# Nanobody substitutions against a 3'-5' exoribonuclease

The target is a 3'-5' exoribonuclease from Bacteria candidate phyla, possibly a single domain of it.

Target sequence: MTFKPFTDNIIFYDTEFSSLDPYKGEIISIGAVKMNGEEFYCELEFDGEYSDWVKENLLYTLTAPKVSRAEAQELLLEFVGPNKPYMLAYVNQFDTIYTHKLFGGREVDRSPFYWLPLDFASVLVGLGYNPEVFKADDYTKLAKELGVPIKTGHTHNALDDAKFLREIYLALITKR

Starting nanobody (the binder, numbered sequentially along the chain): EVQLVESGGGLVQAGGSLRLSCVASGIIYPLLFGAWYRQPPGNERDWVATIIRSRIKYADSVKGRFTVSRDNAKNTLYLQMNSLEPEDTATYYCWDNRKNIWGQGTLVTVSS

A model of the two together, with the target as the first chain:
Amino acid sequence: MTFKPFTDNIIFYDTEFSSLDPYKGEIISIGAVKMNGEEFYCELEFDGEYSDWVKENLLYTLTAPKVSRAEAQELLLEFVGPNKPYMLAYVNQFDTIYTHKLFGGREVDRSPFYWLPLDFASVLVGLGYNPEVFKADDYTKLAKELGVPIKTGHTHNALDDAKFLREIYLALITKR
Amino acid sequence: EVQLVESGGGLVQAGGSLRLSCVASGIIYPLLFGAWYRQPPGNERDWVATIIRSRIKYADSVKGRFTVSRDNAKNTLYLQMNSLEPEDTATYYCWDNRKNIWGQGTLVTVSS
């Protein structure tokens, strides 16, 4: 029996941000993939402070052309479109709050995403999977179990992570 | 498989013109954000131009001489380079936000 999700109006989404502090952290890259496979990537200009972890582990991977924060808003609105899709992200609380911050607090209504986020960790729980395998070194075990190929030799970024999320999700909805 | 392929480079005399092409194969949805960069011999990549939706921004060094355009039907981004100067000698690269990929580059040599 296949898992039958309640909607196809989903965008697979991942961000990198300057820190995990919800008051200071801001988005510095966005990767998104529509259900139909259309992809989006951008890196954002940021002139604030980075956490030590971000300086050491993330900044060197951010080698693409960058846009202003206002430009990122315009691009993301165009990509997402007017139909208010659900944002599906792993540990979605960070992606959601930092995306709302990108669009401004008073401008939450101007976010292109529907207000109810879908957290992929919770989806895994609901399907009977341990979500920690997605975060652990063993996420390749989950991919193998589902028949999802793992690309090697690539530097992970927000787009690659969003694409992987979509591949796992699609495999889950065909296995149940 | 998706690739970006630049073409149109070559040797040209100062004051001449070239038109570079960047063909994105395997993508059927519109470009939102693309860029041209160039890498002079022995130097880092320098920004040349950016197209964001309908807006085009140019580096000061190329304004008025270079023009970006696109053909959505051919999935191609163009860089028209006029009034070329020896300082424009570089390998020219395009970048595409739809897949976060760079092309392999096309060499432009401008001789005196």

Every structure and binding effect described here is predicted by computation rather than measured.

## 1. p.Asn97Leu

The binder bearing p.Asn97Leu is predicted to perform far worse than the template, which for now is the starting nanobody. Binder Asn97, in CDR3, hydrogen-bonds to the backbone of target Tyr41, and their two backbones also pair directly. With leucine, no reliable binding mode emerges. Leucine's side chain cannot hydrogen-bond, so it may leave the edge of this target strand unsatisfied.

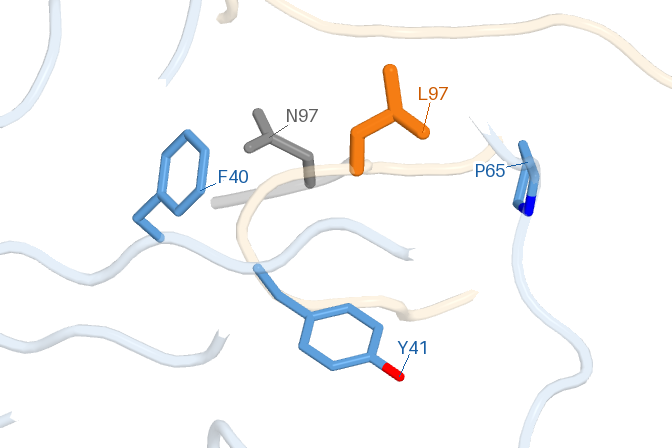
Binder p.Asn97Leu overlaid on the template's pose near target Phe40, Tyr41 and Pro65, with the old side chain gray, the new one orange and target residues blue. Only one of the repeated predictions is pictured each time, with dashes for its possible hydrogen bonds; only those that persist from model to model count as bonds in the text.

## 2. p.Asn97Phe

Given p.Asn97Phe, the variant is expected to fall far short of the template in binding. Again the complex is too uncertain to interpret. Both hydrophobic replacements remove the amide, which suggests that the backbone of target Tyr41 needs a compact polar partner. Asn97 stays.

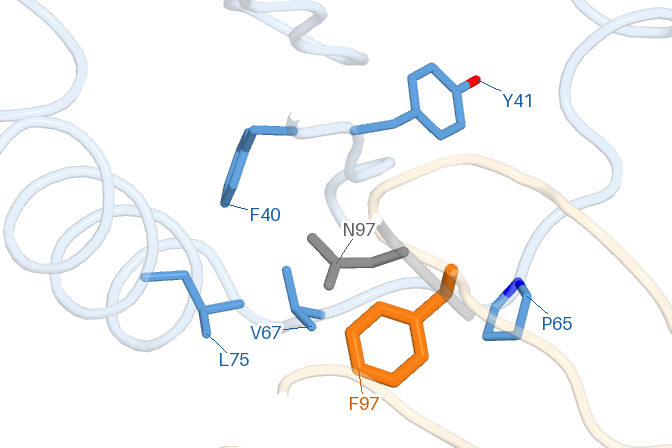
Binder p.Asn97Phe overlaid on the template's pose near target Phe40, Tyr41, Pro65, Val67 and Leu75.

## 3. p.Pro30Lys

Computationally, the binder carrying p.Pro30Lys binds better than the template. Proline at this CDR1 position makes no consistent contact, whereas lysine forms a salt bridge with Glu78 on an acidic target helix. That added charge pairing probably explains the gain, although removing proline may also relax the loop. This variant becomes the template.

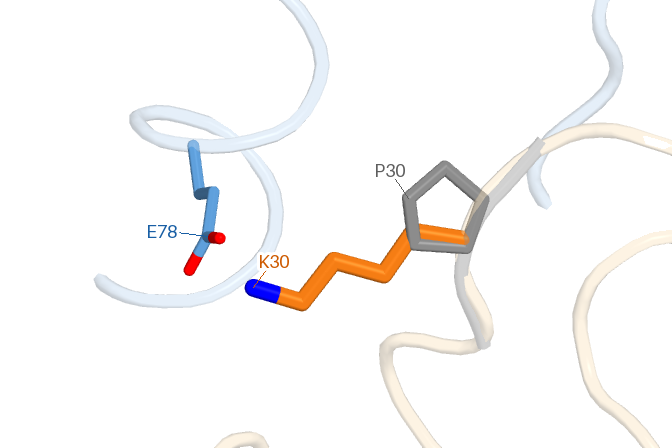
Binder p.Pro30Lys beside target Glu78.

## 4. p.Arg53Thr

Introducing p.Arg53Thr leaves the predicted affinity about where it was. In the template, CDR2 Arg53 lies against target Glu74 and Glu78 and forms salt bridges with them. Threonine still touches both and hydrogen-bonds to Glu74. The charge may be dispensable because binder Arg55 and Lys30 already pair with these glutamates. With nothing gained, the template keeps Arg53.

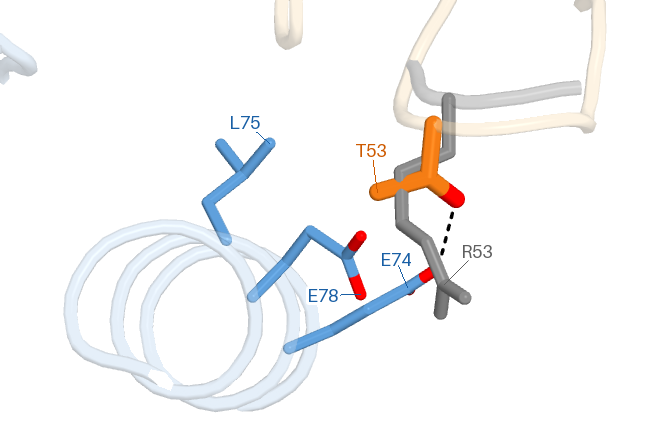
Binder p.Arg53Thr with target Glu74, Leu75 and Glu78.

## 5. p.Asn100Val

For the p.Asn100Val variant, modelled binding is much worse. Asn100 in the binder's CDR3 rests against target Tyr41, and with valine the nanobody has no dependable placement. Valine branches close to the backbone and may not suit the local loop shape, though the original contact alone does not explain so large a drop.

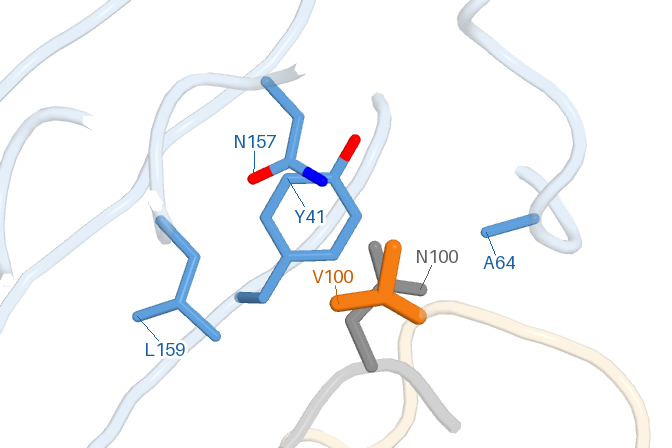
Binder p.Asn100Val with target Tyr41, Ala64, Asn157 and Leu159.

## 6. p.Trp95Asn

The binder bearing p.Trp95Asn is predicted to underperform the template by a wide margin. CDR3 Trp95 covers Ala64 and Pro65 in a target loop, and aromatic faces generally pair well with proline rings. Small, polar asparagine probably cannot replace that surface, and the variant yields no trustworthy complex.

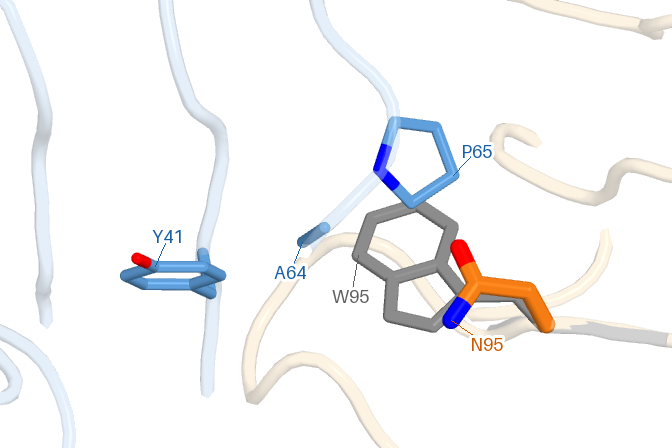
Binder p.Trp95Asn overlaid on the template's pose near target Tyr41, Ala64 and Pro65.

## 7. p.Lys30Leu

With p.Lys30Leu, the variant is expected to bind far less well than the template. Leucine cannot make the salt bridge from binder Lys30 to target Glu78, and the binding mode becomes uncertain. The missing bridge may be only part of the cause, since the original proline lacks it too. A greasy side chain beside the carboxylate could carry its own cost. Lys30 stays.

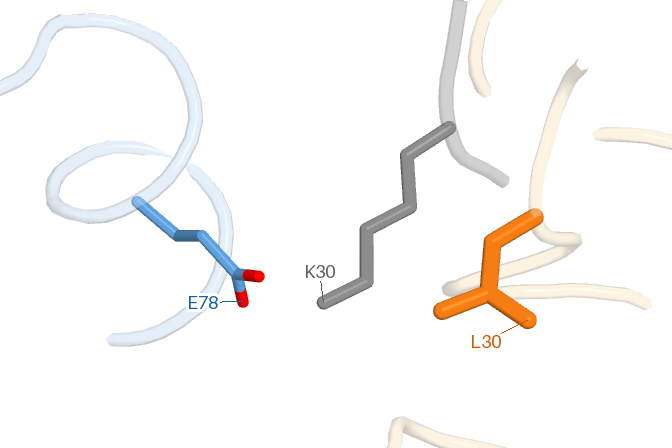
Binder p.Lys30Leu beside target Glu78.

## 8. p.Trp95Phe

In the computation, the binder carrying p.Trp95Phe compares very unfavorably with the template. Phenylalanine preserves aromatic character, yet no convincing arrangement replaces the contact of binder Trp95 with target Ala64 and Pro65. Taken with the asparagine result, this suggests that the site depends on the size and shape of the whole indole.

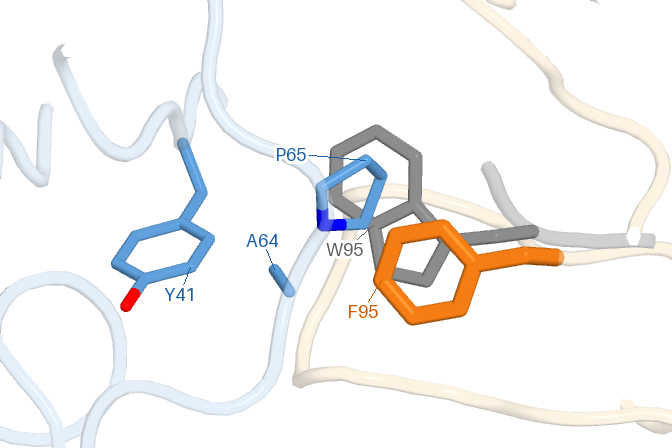
Binder p.Trp95Phe with target Tyr41, Ala64 and Pro65.

## 9. p.Leu32Gly

Introducing p.Leu32Gly sharply lowers the predicted affinity. CDR1 Leu32 nestles among target Phe40, Glu78 and Phe79, where a strand meets the helix, and the glycine variant cannot be placed with confidence. Removing the side chain likely uncovers the phenylalanines and may also make the binder's loop too flexible.

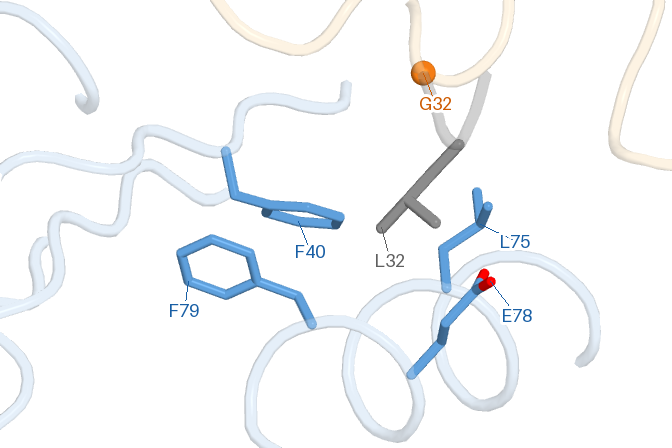
Binder p.Leu32Gly with target Phe40, Leu75, Glu78 and Phe79.

## 10. p.Lys99Arg

For the p.Lys99Arg variant, the interface is predicted to bind far worse. CDR3 Lys99 lies along target Glu39 and forms a salt bridge with it. Arginine keeps the positive charge but gives no well-defined complex. Its broader guanidinium group may fit poorly, although the contacts do not establish why such a conservative substitution costs so much.

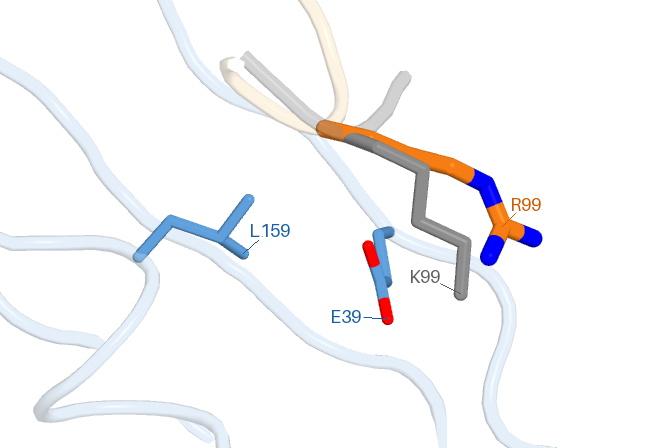
Binder p.Lys99Arg with target Glu39 and Leu159.

## 11. p.Arg53Asn

The binder bearing p.Arg53Asn is predicted to perform much like the template. Asparagine gives up arginine's packing and salt bridges with target Glu74 and Glu78, making a hydrogen bond to Glu74 instead. As with threonine, a neutral polar group appears sufficient at this CDR2 position. The template again retains Arg53.

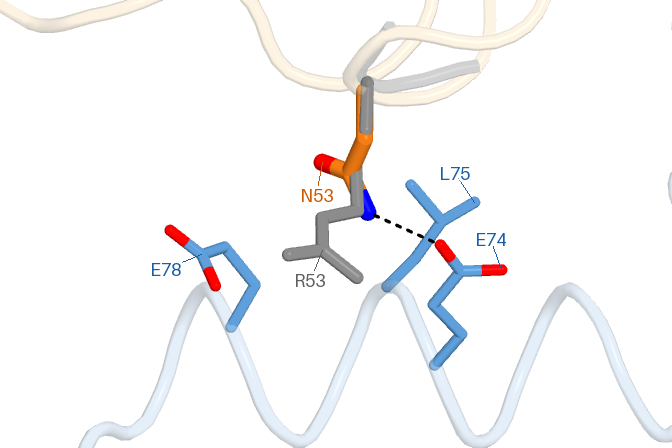
Binder p.Arg53Asn with target Glu74, Leu75 and Glu78.

## 12. p.Phe33Ile

Given p.Phe33Ile, expected binding falls well below that of the template. CDR1 Phe33 sits against a hydrophobic patch formed by target Cys42, Pro65, Val67 and Leu75. Isoleucine is also hydrophobic, but it leaves the nanobody's position unresolved. Its branch next to the backbone may be the wrong shape for this site.

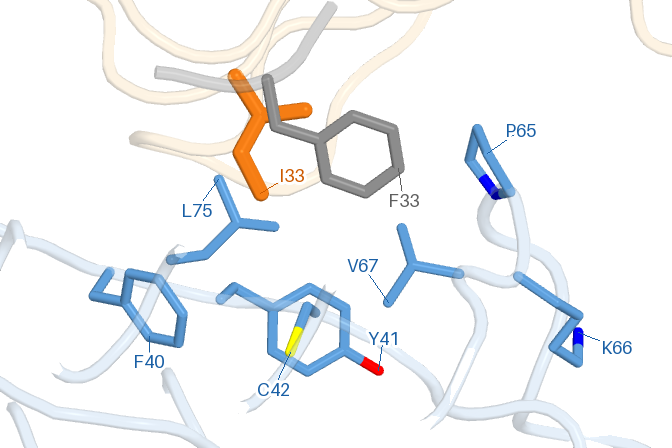
Binder p.Phe33Ile with target Phe40, Tyr41, Cys42, Pro65, Lys66, Val67 and Leu75.

## 13. p.Tyr29Thr

Computationally, the binder carrying p.Tyr29Thr binds comparably to the template. CDR1 Tyr29 touches target Glu38 and Glu39 and hydrogen-bonds to the Glu39 backbone. Threonine retains only the Glu38 contact, and binder Leu32 also loses touch with target Phe40. These lost contacts seem not to be essential, but the substitution brings no benefit and Tyr29 stays.

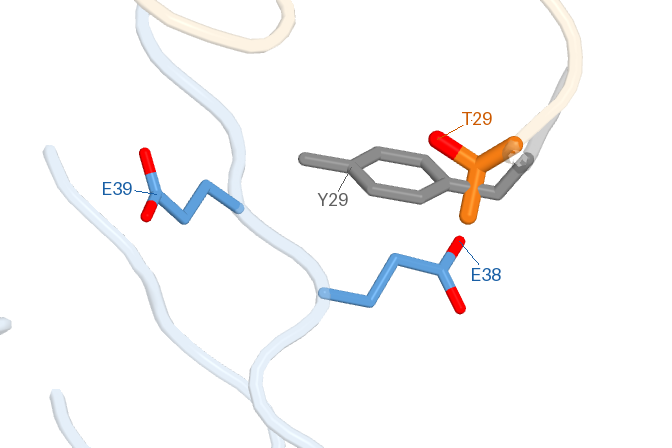
Binder p.Tyr29Thr with target Glu38 and Glu39.

## 14. p.Asn100Pro

Introducing p.Asn100Pro greatly reduces the predicted affinity. Where binder Asn100 leans on target Tyr41, proline leaves no credible picture of the interface. Both proline and valine are nonpolar and restrict the backbone, so CDR3 may need asparagine's polarity or conformational freedom to hold its shape.

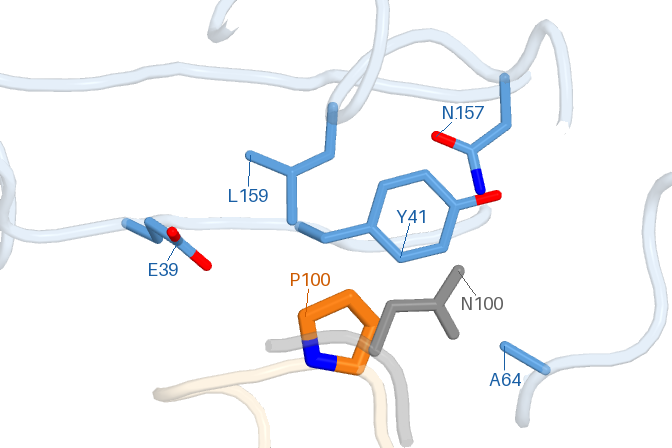
Binder p.Asn100Pro with target Glu39, Tyr41, Ala64, Asn157 and Leu159.

## 15. p.Phe33Leu

For the p.Phe33Leu variant, modelled binding is far better than the template's. Binder Leu33 keeps phenylalanine's contacts with target Val67 and Leu75 while giving up Cys42 and Pro65, so extra contact does not explain the gain. Leucine may fit with less crowding than the ring. Its isomer isoleucine fares badly, which points to branching position as well as size. This variant becomes the template, with Lys30 carried along.

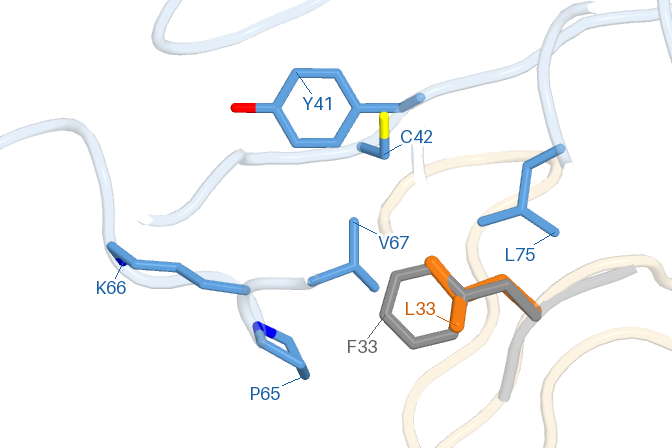
Binder p.Phe33Leu with target Tyr41, Cys42, Pro65, Lys66, Val67 and Leu75.

## 16. p.Tyr29Arg

The binder bearing p.Tyr29Arg is predicted to do far worse than the template. Arginine touches target Glu38 but loses tyrosine's packing and backbone hydrogen bond with Glu39, and it forms no salt bridge with either. Elsewhere, binder Arg53 gains contact with target Leu75. Threonine loses the same Glu39 contacts without penalty, albeit in the earlier template, so those losses alone do not explain the drop. A long, unpaired cation beside Lys30 may be unfavorable. Tyr29 stays.

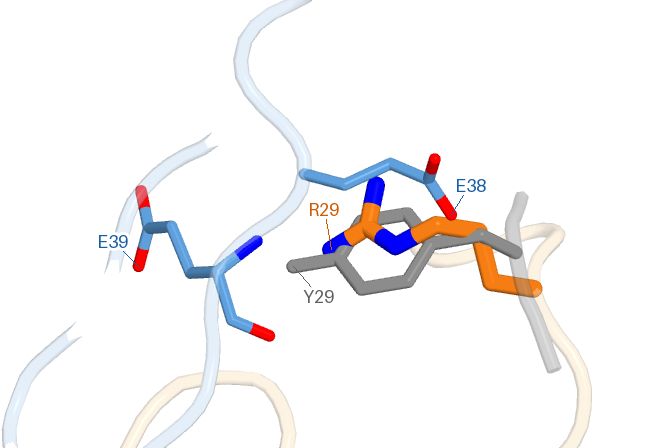
Binder p.Tyr29Arg with target Glu38 and Glu39.

## The best design and what the target wants

The best design combines p.Pro30Lys and p.Phe33Leu. It has a confidently modelled interface and is predicted to bind far better than the starting nanobody.

Final sequence: EVQLVESGGGLVQAGGSLRLSCVASGIIYKLLLGAWYRQPPGNERDWVATIIRSRIKYADSVKGRFTVSRDNAKNTLYLQMNSLEPEDTATYYCWDNRKNIWGQGTLVTVSS

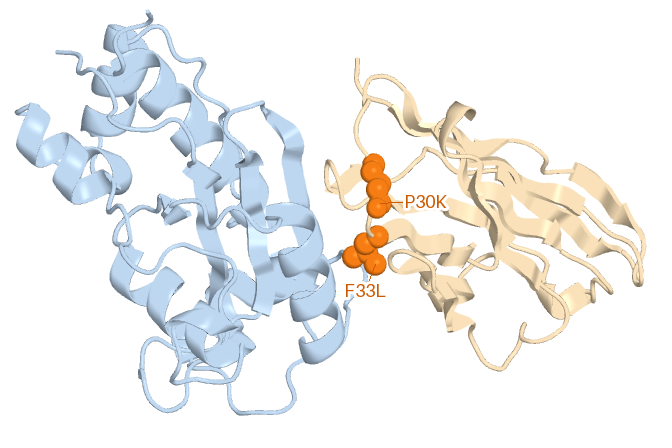
The final complex, with the target pale blue, the binder pale orange and the side chains that differ from the start shown as orange spheres.

The predictions favor a closely fitted hydrophobic center. Binder position 33 does best with leucine against target Val67 and Leu75, ahead of phenylalanine and isoleucine. Keep binder Leu32 against target Phe40 and Phe79, and binder Trp95 over target Ala64 and Pro65. Binder Ala35, Tyr37 and Trp102 also meet that proline, while Ile52 meets target Glu71 and Leu75, though none of these binder positions is tested here.

Along the target strand, the predictions favor leaving CDR3 as it is: Asn97 bonding to the backbone of target Tyr41, Asn100 resting against the same residue, and Lys99 pairing with target Glu39.

On the acidic helix, they favor binder Lys30 opposite target Glu78. Binder Arg55 and Lys57 pair with target Glu74 and Glu71, but their importance is untested. There is latitude at binder position 53, which accepts threonine or asparagine, and at position 29, which accepts threonine in the Phe33 background.

The substitutions to avoid, on these predictions, are nonpolar residues in place of binder Lys30, Asn97 or Asn100, smaller side chains at 32 or 95, isoleucine at 33, and arginine at 29 or 99. Matching charge or hydrophobicity is only a start on this target, where even closely related side chains can give very different computed outcomes.